Shaping a nanobody against holo-[acyl-carrier-protein] synthase

Our target is holo-[acyl-carrier-protein] synthase from Gammaproteobacteria, the enzyme that attaches the phosphopantetheine arm to acyl carrier protein. Its sequence is: MIAGIGTDIASIARFKKILERRSDTFARRILTDSELSIFQSHPQQAAWLAKRFAAKEAASKALGTGIGKVSFQHLETFSDELGAPHMRFLGYALELQTERGIKAIHLSLSDEIEHALAFVVLEC

The site combines several kinds of surface. The target offers nonpolar side chains on its helices, including F15, I18, F26, I30, F53 and F72, and positive charge at R14, R21, R22, R29 and K61. It also presents a strand running from D8 to S11 and a loop carrying I67 and G68.

The binder is a nanobody, numbered sequentially along its chain, and it begins as: EVQLVESGGGLVQAGGSLRLSCAASGFTDGIISTDWYRQAPGKQRVVVASIDKGGTTYYSNSVKGRFTISRDNAKNTVYLQMNSLKPEDTAVYYCAAFYAGRSGDDIALYWGQGTQVTVSS

The two are predicted to dock like this:
């Protein structure tokens, strides 16, 4: 059964522009410590960050909360051994997951030259 | 678009207190975190405190226990209460807003013009 869906699209060019000024400070607002360590050595930082931003926005929309009490830090992405993206909930997002009986979080990411897109489905 | 205006800076003796204000105007619903930075002469601008939309706060080690960040949503204003001020707190203080509209293609980082804080010994 579907407990929620969400999607988001992010401009890679806007991320690139912001990262030119304050890349570490800006990225810390979006990324967990685990994600940040990957970001810092990633060859395509702007696109990578835009995908994770879009993923977290999509997840917050799927929860119906948006970003607020559910923060970017509560919505951690990771990759499996095949490079496929996944998400786990932490903190308040995890509390909502438990309360709503959400058993699986499905994440799909896509990008092109100018934009990154994310789609999230919550299964209960 | 978001505009940020800092106020409340000034000259204060060591051990004293100041309260900085960062008033936001424009499309403020998209602000997802507000930060206070400071820049001492000849140094890089560094974050000292932040508050996200859900009320979660962060403090740098140099100000933890002395500074408190808070937000009044009705006034779209973020405050920095600075207690037990030290001469090393002397800097220009900037507020910054991380903005994300209803989609990720509308993201920006907005800065105020800064307010001077001078702590005399």
């Amino acid at each position: 059964m579907i407990a929620g869906i969400g999607t988001d699209i992010a401009s890679i060019a806007r991320f690139k522009k912001i990262l030119e000024r304050r890349s570490d400070t800006f990225a810390r607002r979006i990324l967990t410590d685990s994600e940040l360590s990957i970001f810092q050595s990633h060859p395509q930082q702007a696109a990578w960050l835009a995908k994770r931003f879009a993923a977290k926005e999509a997840a917050s929309k799927a929860l119906g909360t948006g970003i607020g009490k559910v923060s970017f830090q509560h919505l951690e992405t990771f990759s499996d051994e095949l490079g496929a993206p996944h998400m786990r909930f932490l903190g308040y997002a995890l509390e909502l997951q438990t309360e709503r009986g959400i058993k699986a979080i499905h994440l799909s990411l896509s990008d092109e030259i100018e934009h990154a897109l994310a789609f999230v489905v919550l299964e209960c | 678009e978001v505009q940020l205006v800092e106020s409340g800076g000034g000259l204060v003796q060591a051990g004293g207190s100041l309260r900085l204000s960062c008033a936001a105007s424009g499309f403020t619903d998209g602000i997802i975190s507000t930060d206070w930075y400071r820049q001492a002469p000849g140094k890089q601008r560094v974050v000292v405190a932040s508050i996200d939309k859900g009320g979660t706060t962060y403090y740098s080690n140099s100000v933890k226990g002395r500074f408190t960040i808070s937000r009044d949503n009705a006034k779209n204003t973020v405050y920095l209460q600075m207690n037990s001020l030290k001469p090393e707190d002397t800097a220009v203080y900037y507020c910054a807003a991380f903005y994300a509209g209803r989609s990720g293609d509308d993201i920006a980082l907005y800065w105020g013009q800064g307010t001077q804080v001078t702590v005399s010994s």

All the structures and binding outcomes we discuss are computer predictions, based on how a model rates the interface, and none is measured. Each round alters the best design so far, which we call the template. At the outset, the model cannot place the nanobody on the target with confidence.

We begin with L109D in CDR3, and the modelled interface improves. The nanobody now takes up a defined position, with the aspartate forming a salt bridge to target R21 and resting against target R22. A negative side chain plausibly suits these neighbouring arginines better than leucine does. L109D enters the template.

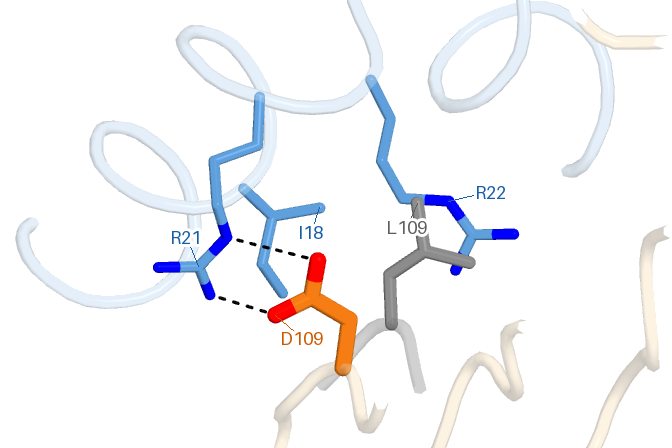
L109D is shown with the old side chain in gray, the new one in orange, and target I18, R21 and R22 in blue. These views use one predicted model apiece and draw its polar contacts as dashes; the text goes by what most predictions agree on, which may be fewer bonds.

Next, S33R/A108V/D109F is predicted to diminish binding sharply. In the template, binder S33 lies against target R29, A108 grazes target R14 and I18, and D109 pairs with target R21. The variant has no reliable placement. Removing an acid and adding an arginine near a positive surface could both be costly, but we cannot separate the replacements.

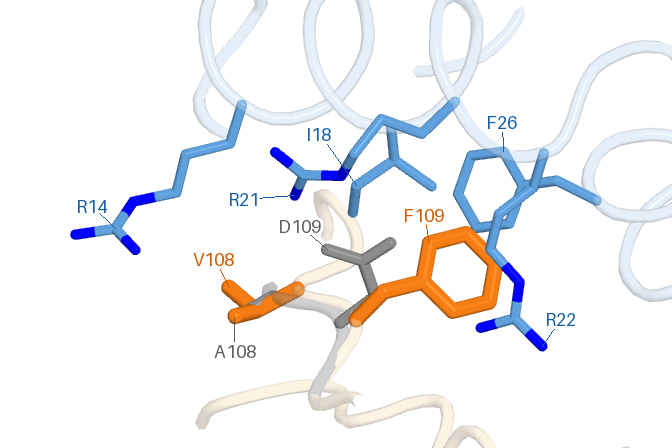
D109F and A108V are overlaid on the template's pose, near target R14, I18, R21 and R22.

With D35R/S50Y/D105S, the modelled interface deteriorates severely, and again no clear pose emerges. Binder D35 had formed salt bridges with target R22 and R29, so reversing its charge is a likely problem. The round also enlarges binder S50, at the edge of target R29, and changes D105, which had hydrogen bonded through its backbone to target I9 and R14.

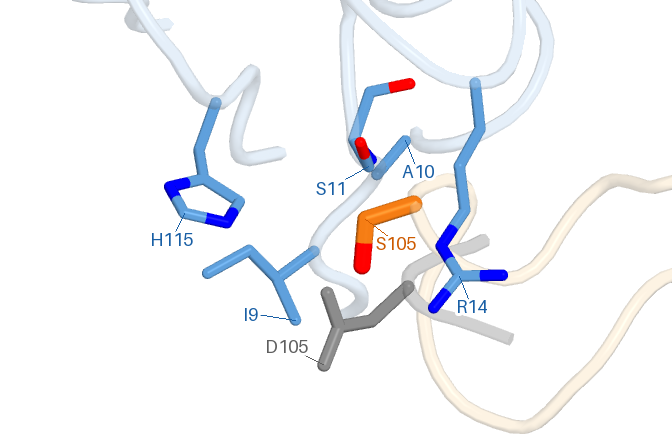
D105S is laid onto the template's pose beside target I9, S11 and R14.

The single CDR1 replacement S33M is expected to help. Both serine and methionine sit against target R29, and the longer, nonpolar methionine may cover the arginine's hydrocarbon stem better. The contacts do not really explain the gain, though: binder Y37 loses its hydrogen bond to target R22, I107 leaves target F26, and D109 loses its salt bridge to target R21. We carry S33M forward alongside L109D.

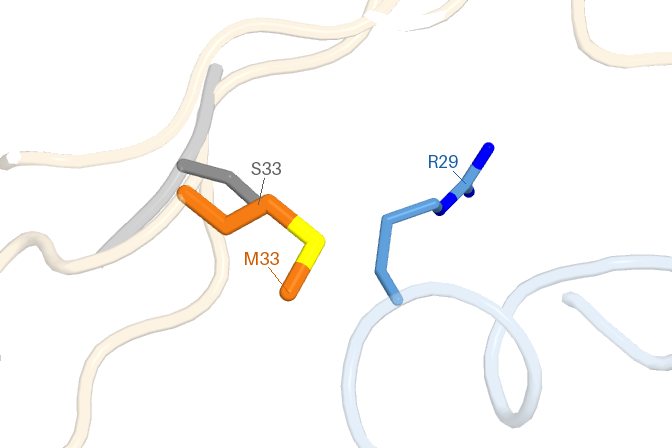
S33M appears next to target R29.

Now comes F98L in CDR3, which is predicted to diminish binding greatly. The phenylalanine had nestled among target F15, I18, F26 and F53, and with leucine the model no longer settles on a pose. This largely aromatic patch seems to favor the reach and flat face of a ring. The template keeps F98.

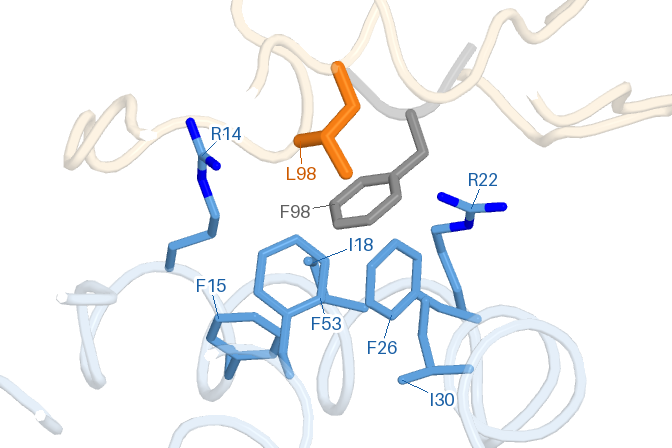
F98L is shown among target F15, I18, F26, I30 and F53.

K53S/I107E/Y110D is expected to hurt badly. Binder K53 had only skimmed target I67 and G68, and Y110 had no consistent partner. Binder I107, however, lay against target R14, F15, I18 and F53. Putting a carboxylate into that mostly oily setting is the likeliest reason the placement becomes uncertain, although this round does not isolate it.

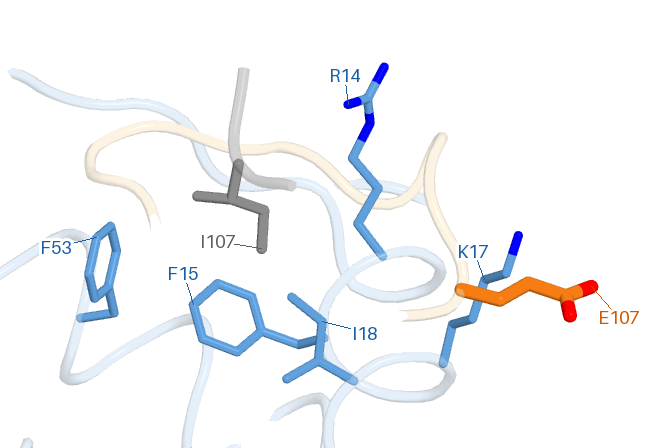
I107E is superimposed on the template's pose, with target R14, F15, I18 and F53.

Under I32L/S50R/R102M, the modelled interface deteriorates drastically, leaving no dependable pose. Beforehand, binder I32 touched target F53 and F72, S50 touched target R29, and the backbone of R102 bonded to target K61. An arginine at binder position 50 might be repelled by target R29, but any of these replacements could contribute.

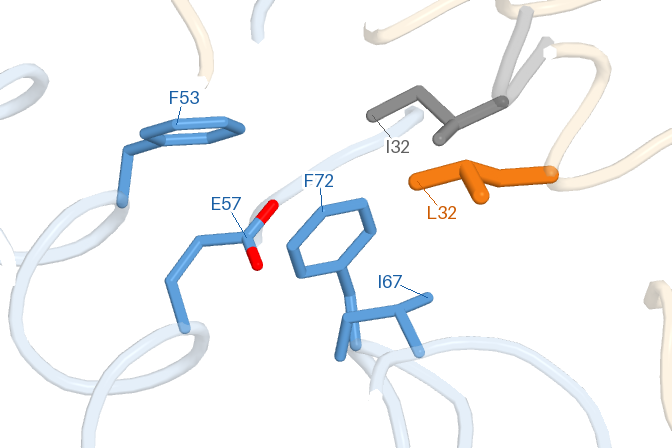
I32L is drawn with target F53, E57, I67 and F72.

The round with R102K/D105E/D109L is predicted to diminish binding substantially. The conservative changes at binder positions 102 and 105 preserve their backbone hydrogen bonds. In this template, D109 forms a salt bridge with target R22 and leans on target I18, whereas leucine hardly reaches that arginine. Binder F98 also loses target I18, while I107 gains target F26. The missing charge pair is a reasonable suspect, consistent with our first round.

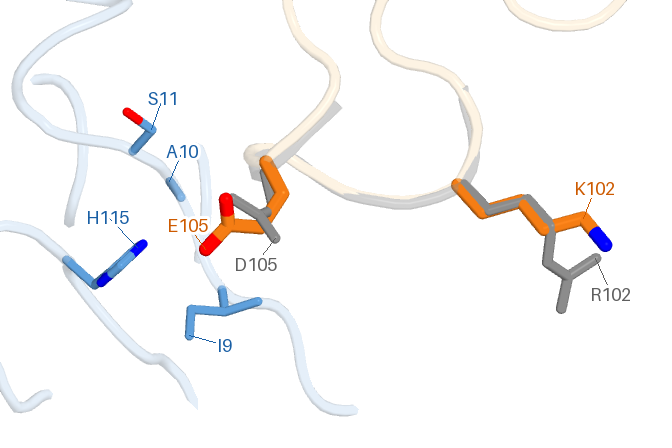
This view of D105E and R102K includes target I9, A10, S11 and H115.

G104S leaves predicted binding about the same. The glycine backbone had hydrogen bonded to target D8 and I9, and serine instead rests along target I9, A10 and S11. Its binder neighbours R102, S103 and D105 lose hydrogen bonds, while new contacts appear elsewhere, including binder T56 with target R29 and Y58 with target T25. Gains and losses may cancel, and the template retains glycine.

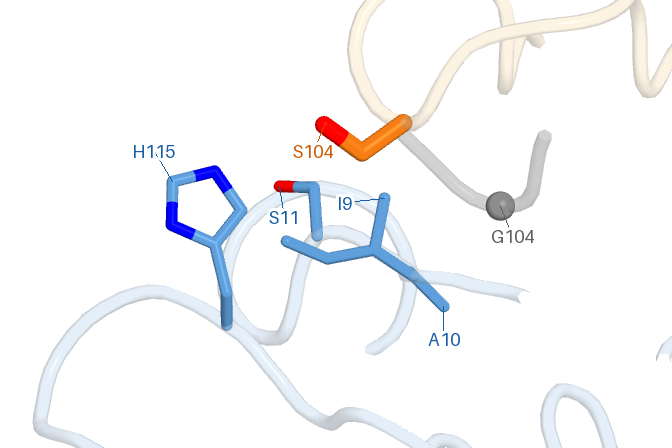
G104S is shown by target I9, A10 and S11, with the old binder laid onto the new pose.

For G54Q/G104R/I107W, the modelled interface deteriorates heavily, and the nanobody has no convincing position. Each replacement adds bulk: binder G54 was close to target G68 and K69, G104 ran against the target strand, and I107 met the nonpolar patch. Crowding is a plausible cause, though we cannot say where.

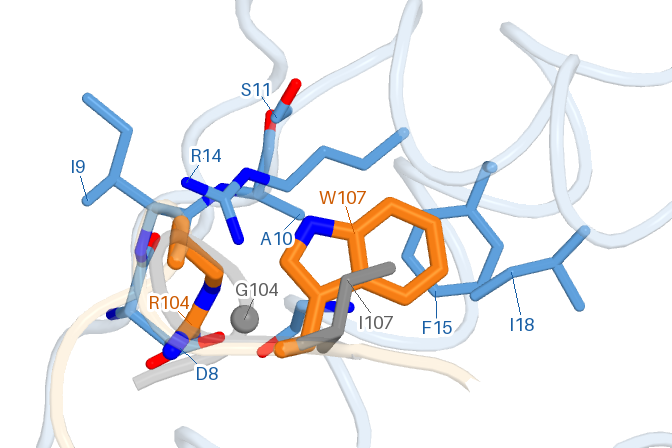
I107W and G104R are placed on the template's pose, near target D8, I9, R14, F15 and I18.

I32L/S103T/D105L is predicted to boost binding greatly. Leucine at binder position 32 keeps target F53 and F72 and also reaches target I67. At position 103, a hydrogen bond to the backbone of target I9 gives way to packing against that residue. Binder L105 preserves the aspartate's backbone bonds to target I9 and R14 while adding packing against target I9 and S11, and binder F98 now reaches target I30.

More nonpolar contact around a retained backbone pairing may explain the gain, but credit belongs to the set. Notice that I32L also appeared in a combination that fared very poorly, so a group's result need not describe each member. All three replacements join the template.

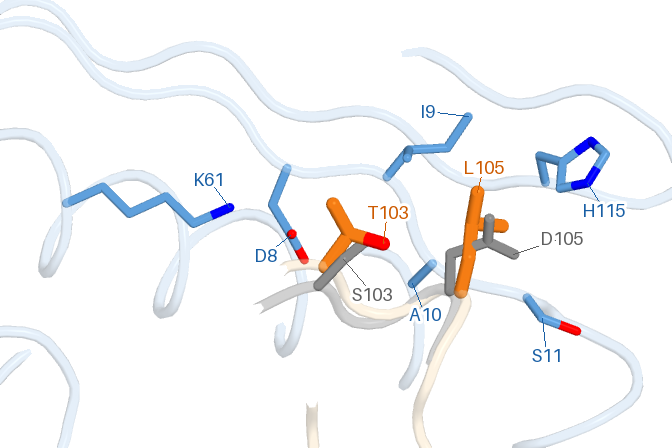
D105L and S103T are shown with target D8, I9, A10, S11 and K61.

On this template, K53R/F98L/G104S makes little difference to predicted binding. Binder L98 keeps target I18 and F26 but gives up F15, I30 and F53, and binder L32 and L105 shed some packing too. Meanwhile, binder R53 adds a hydrogen bond to the backbone of target I67, and S104 adds one to target D8 while touching target A10 and F53. Those additions may offset the missing ring. The template is unchanged.

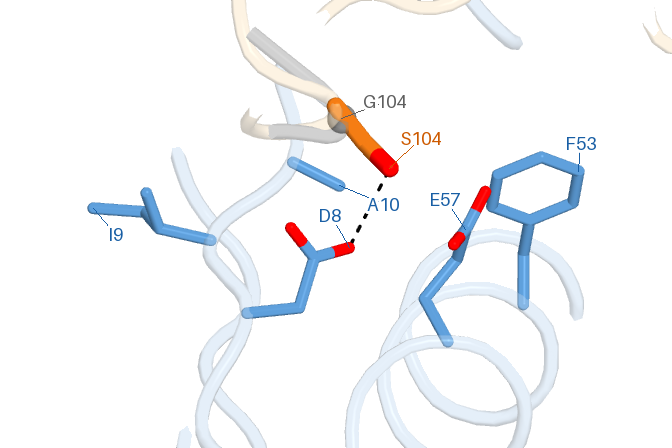
G104S is seen beside target D8, I9, A10 and F53.

I51S/F98L/D106F is expected to hurt considerably. Binder L98 again holds only target I18 and F26. Binder S51 just brushes target R29, where isoleucine had no lasting contact, and F106 remains as marginal to target R14 as the aspartate was. Binder L32, K53 and T103 all lose packing, and the contacts gained by I107 and D109 apparently do not compensate.

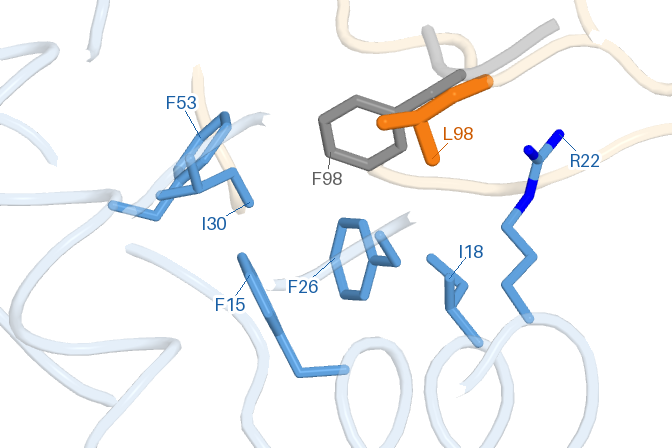
F98L is pictured with target F15, I18, R22, F26 and F53.

With F98L alone on the current template, the modelled interface deteriorates. Of the target patch formed by F15, I18, F26, I30 and F53, leucine retains only F26. The penalty is milder than on the earlier template and a pose survives, perhaps because the rest of the interface now gives more support.

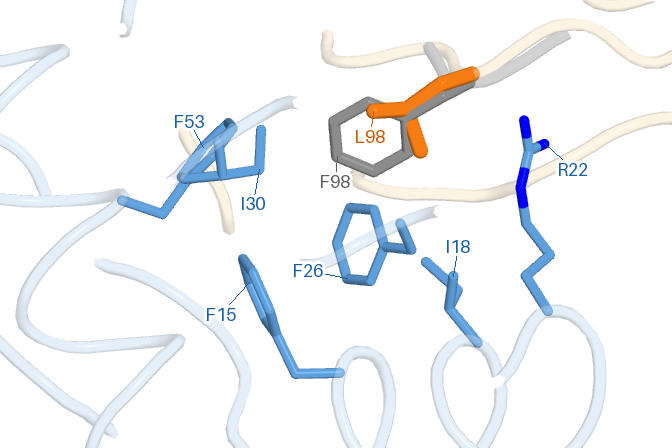
Target F15, I18, F26, I30 and F53 are drawn around F98L.

At the same position, F98D is predicted to diminish binding steeply. Aspartate keeps contact with target F26 and makes a salt bridge to target R22, and binder D109 gains one to target R21. Yet the ring's other contacts vanish, along with packing by binder L32, K53 and T103. Charge pairing appears to be a poor substitute for covering this hydrophobic patch.

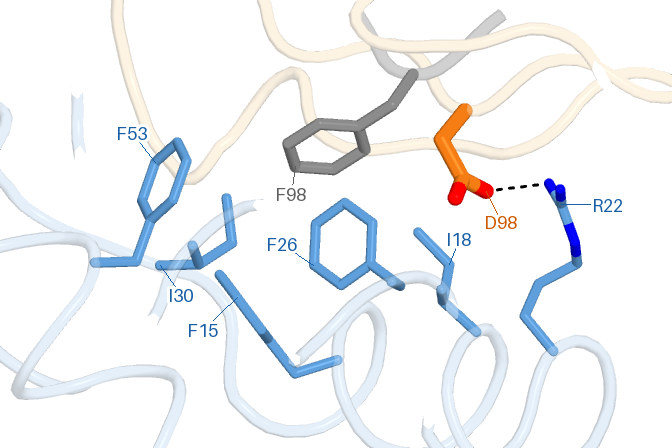
F98D is displayed with target F15, R22, F26 and F53.

Taken alone on this template, G104S is expected neither to help nor to hurt appreciably. Serine keeps the backbone bonds to target D8 and I9, adds a hydrogen bond to D8, and touches target A10 and F53. It gives up glycine's bond to target S11, and binder F98 slips away from target I30. This looks like an even trade, so glycine stays.

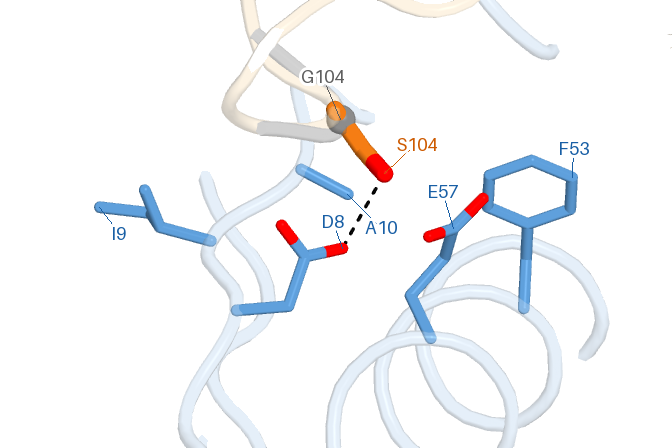
G104S is drawn alongside target D8, I9, A10, F53 and E57.

With G54H/G104N/D106R, the modelled interface deteriorates profoundly, and no trustworthy placement remains. Binder G54 and D106 had only glancing contact with target G68 and R14, respectively, while G104 bonded to the target strand. Asparagine may crowd that strand, or the new arginine may repel target R14, but the effects are entangled.

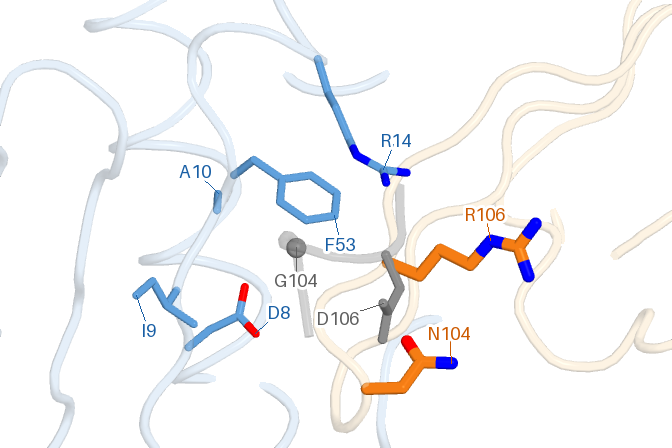
G104N and D106R are overlaid on the template's pose, near target D8, I9, A10 and R14.

The best design overall carries I32L/S33M/S103T/D105L/L109D. It has a confidently modelled interface and is predicted to bind far better than the starting nanobody. Its sequence is: EVQLVESGGGLVQAGGSLRLSCAASGFTDGILMTDWYRQAPGKQRVVVASIDKGGTTYYSNSVKGRFTISRDNAKNTVYLQMNSLKPEDTAVYYCAAFYAGRTGLDIADYWGQGTQVTVSS

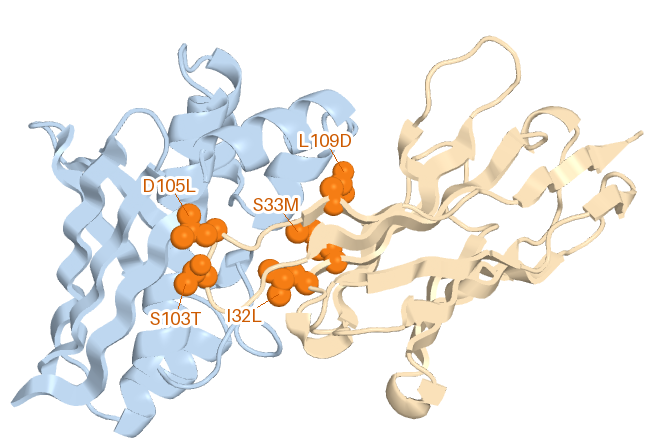
The whole final complex shows the target in pale blue and the binder in pale orange, with side chains that differ from the start as orange spheres.

So what does this target want from a binder? The predictions favor a hydrophobic centre, with an aromatic ring at binder position 98 against target F15, I18, F26, I30 and F53. In the best design, aliphatic I107 shares that patch and L32 extends the coverage to target I67 and F72. Methionine is favored over serine at binder position 33, beside target F26 and R29.

Along the target strand from D8 to S11, the predictions favor backbone pairing through binder positions 104 and 105. Position 104 does about equally well with glycine or serine, while T103 and L105 add packing and are supported as a set with L32. Near the target's arginines, acids are favored: binder D35 and D109 both pair with target R22, with the direct evidence coming from position 109.

The clearest thing to avoid is trading the ring at binder position 98 for a smaller or charged side chain. More tentatively, since these changes came only in combinations, the predictions also disfavor charge or extra bulk at 107, anything larger than serine at 104, and new arginines at 33, 35, 50 or 106, where the binder faces a surface that is already positive.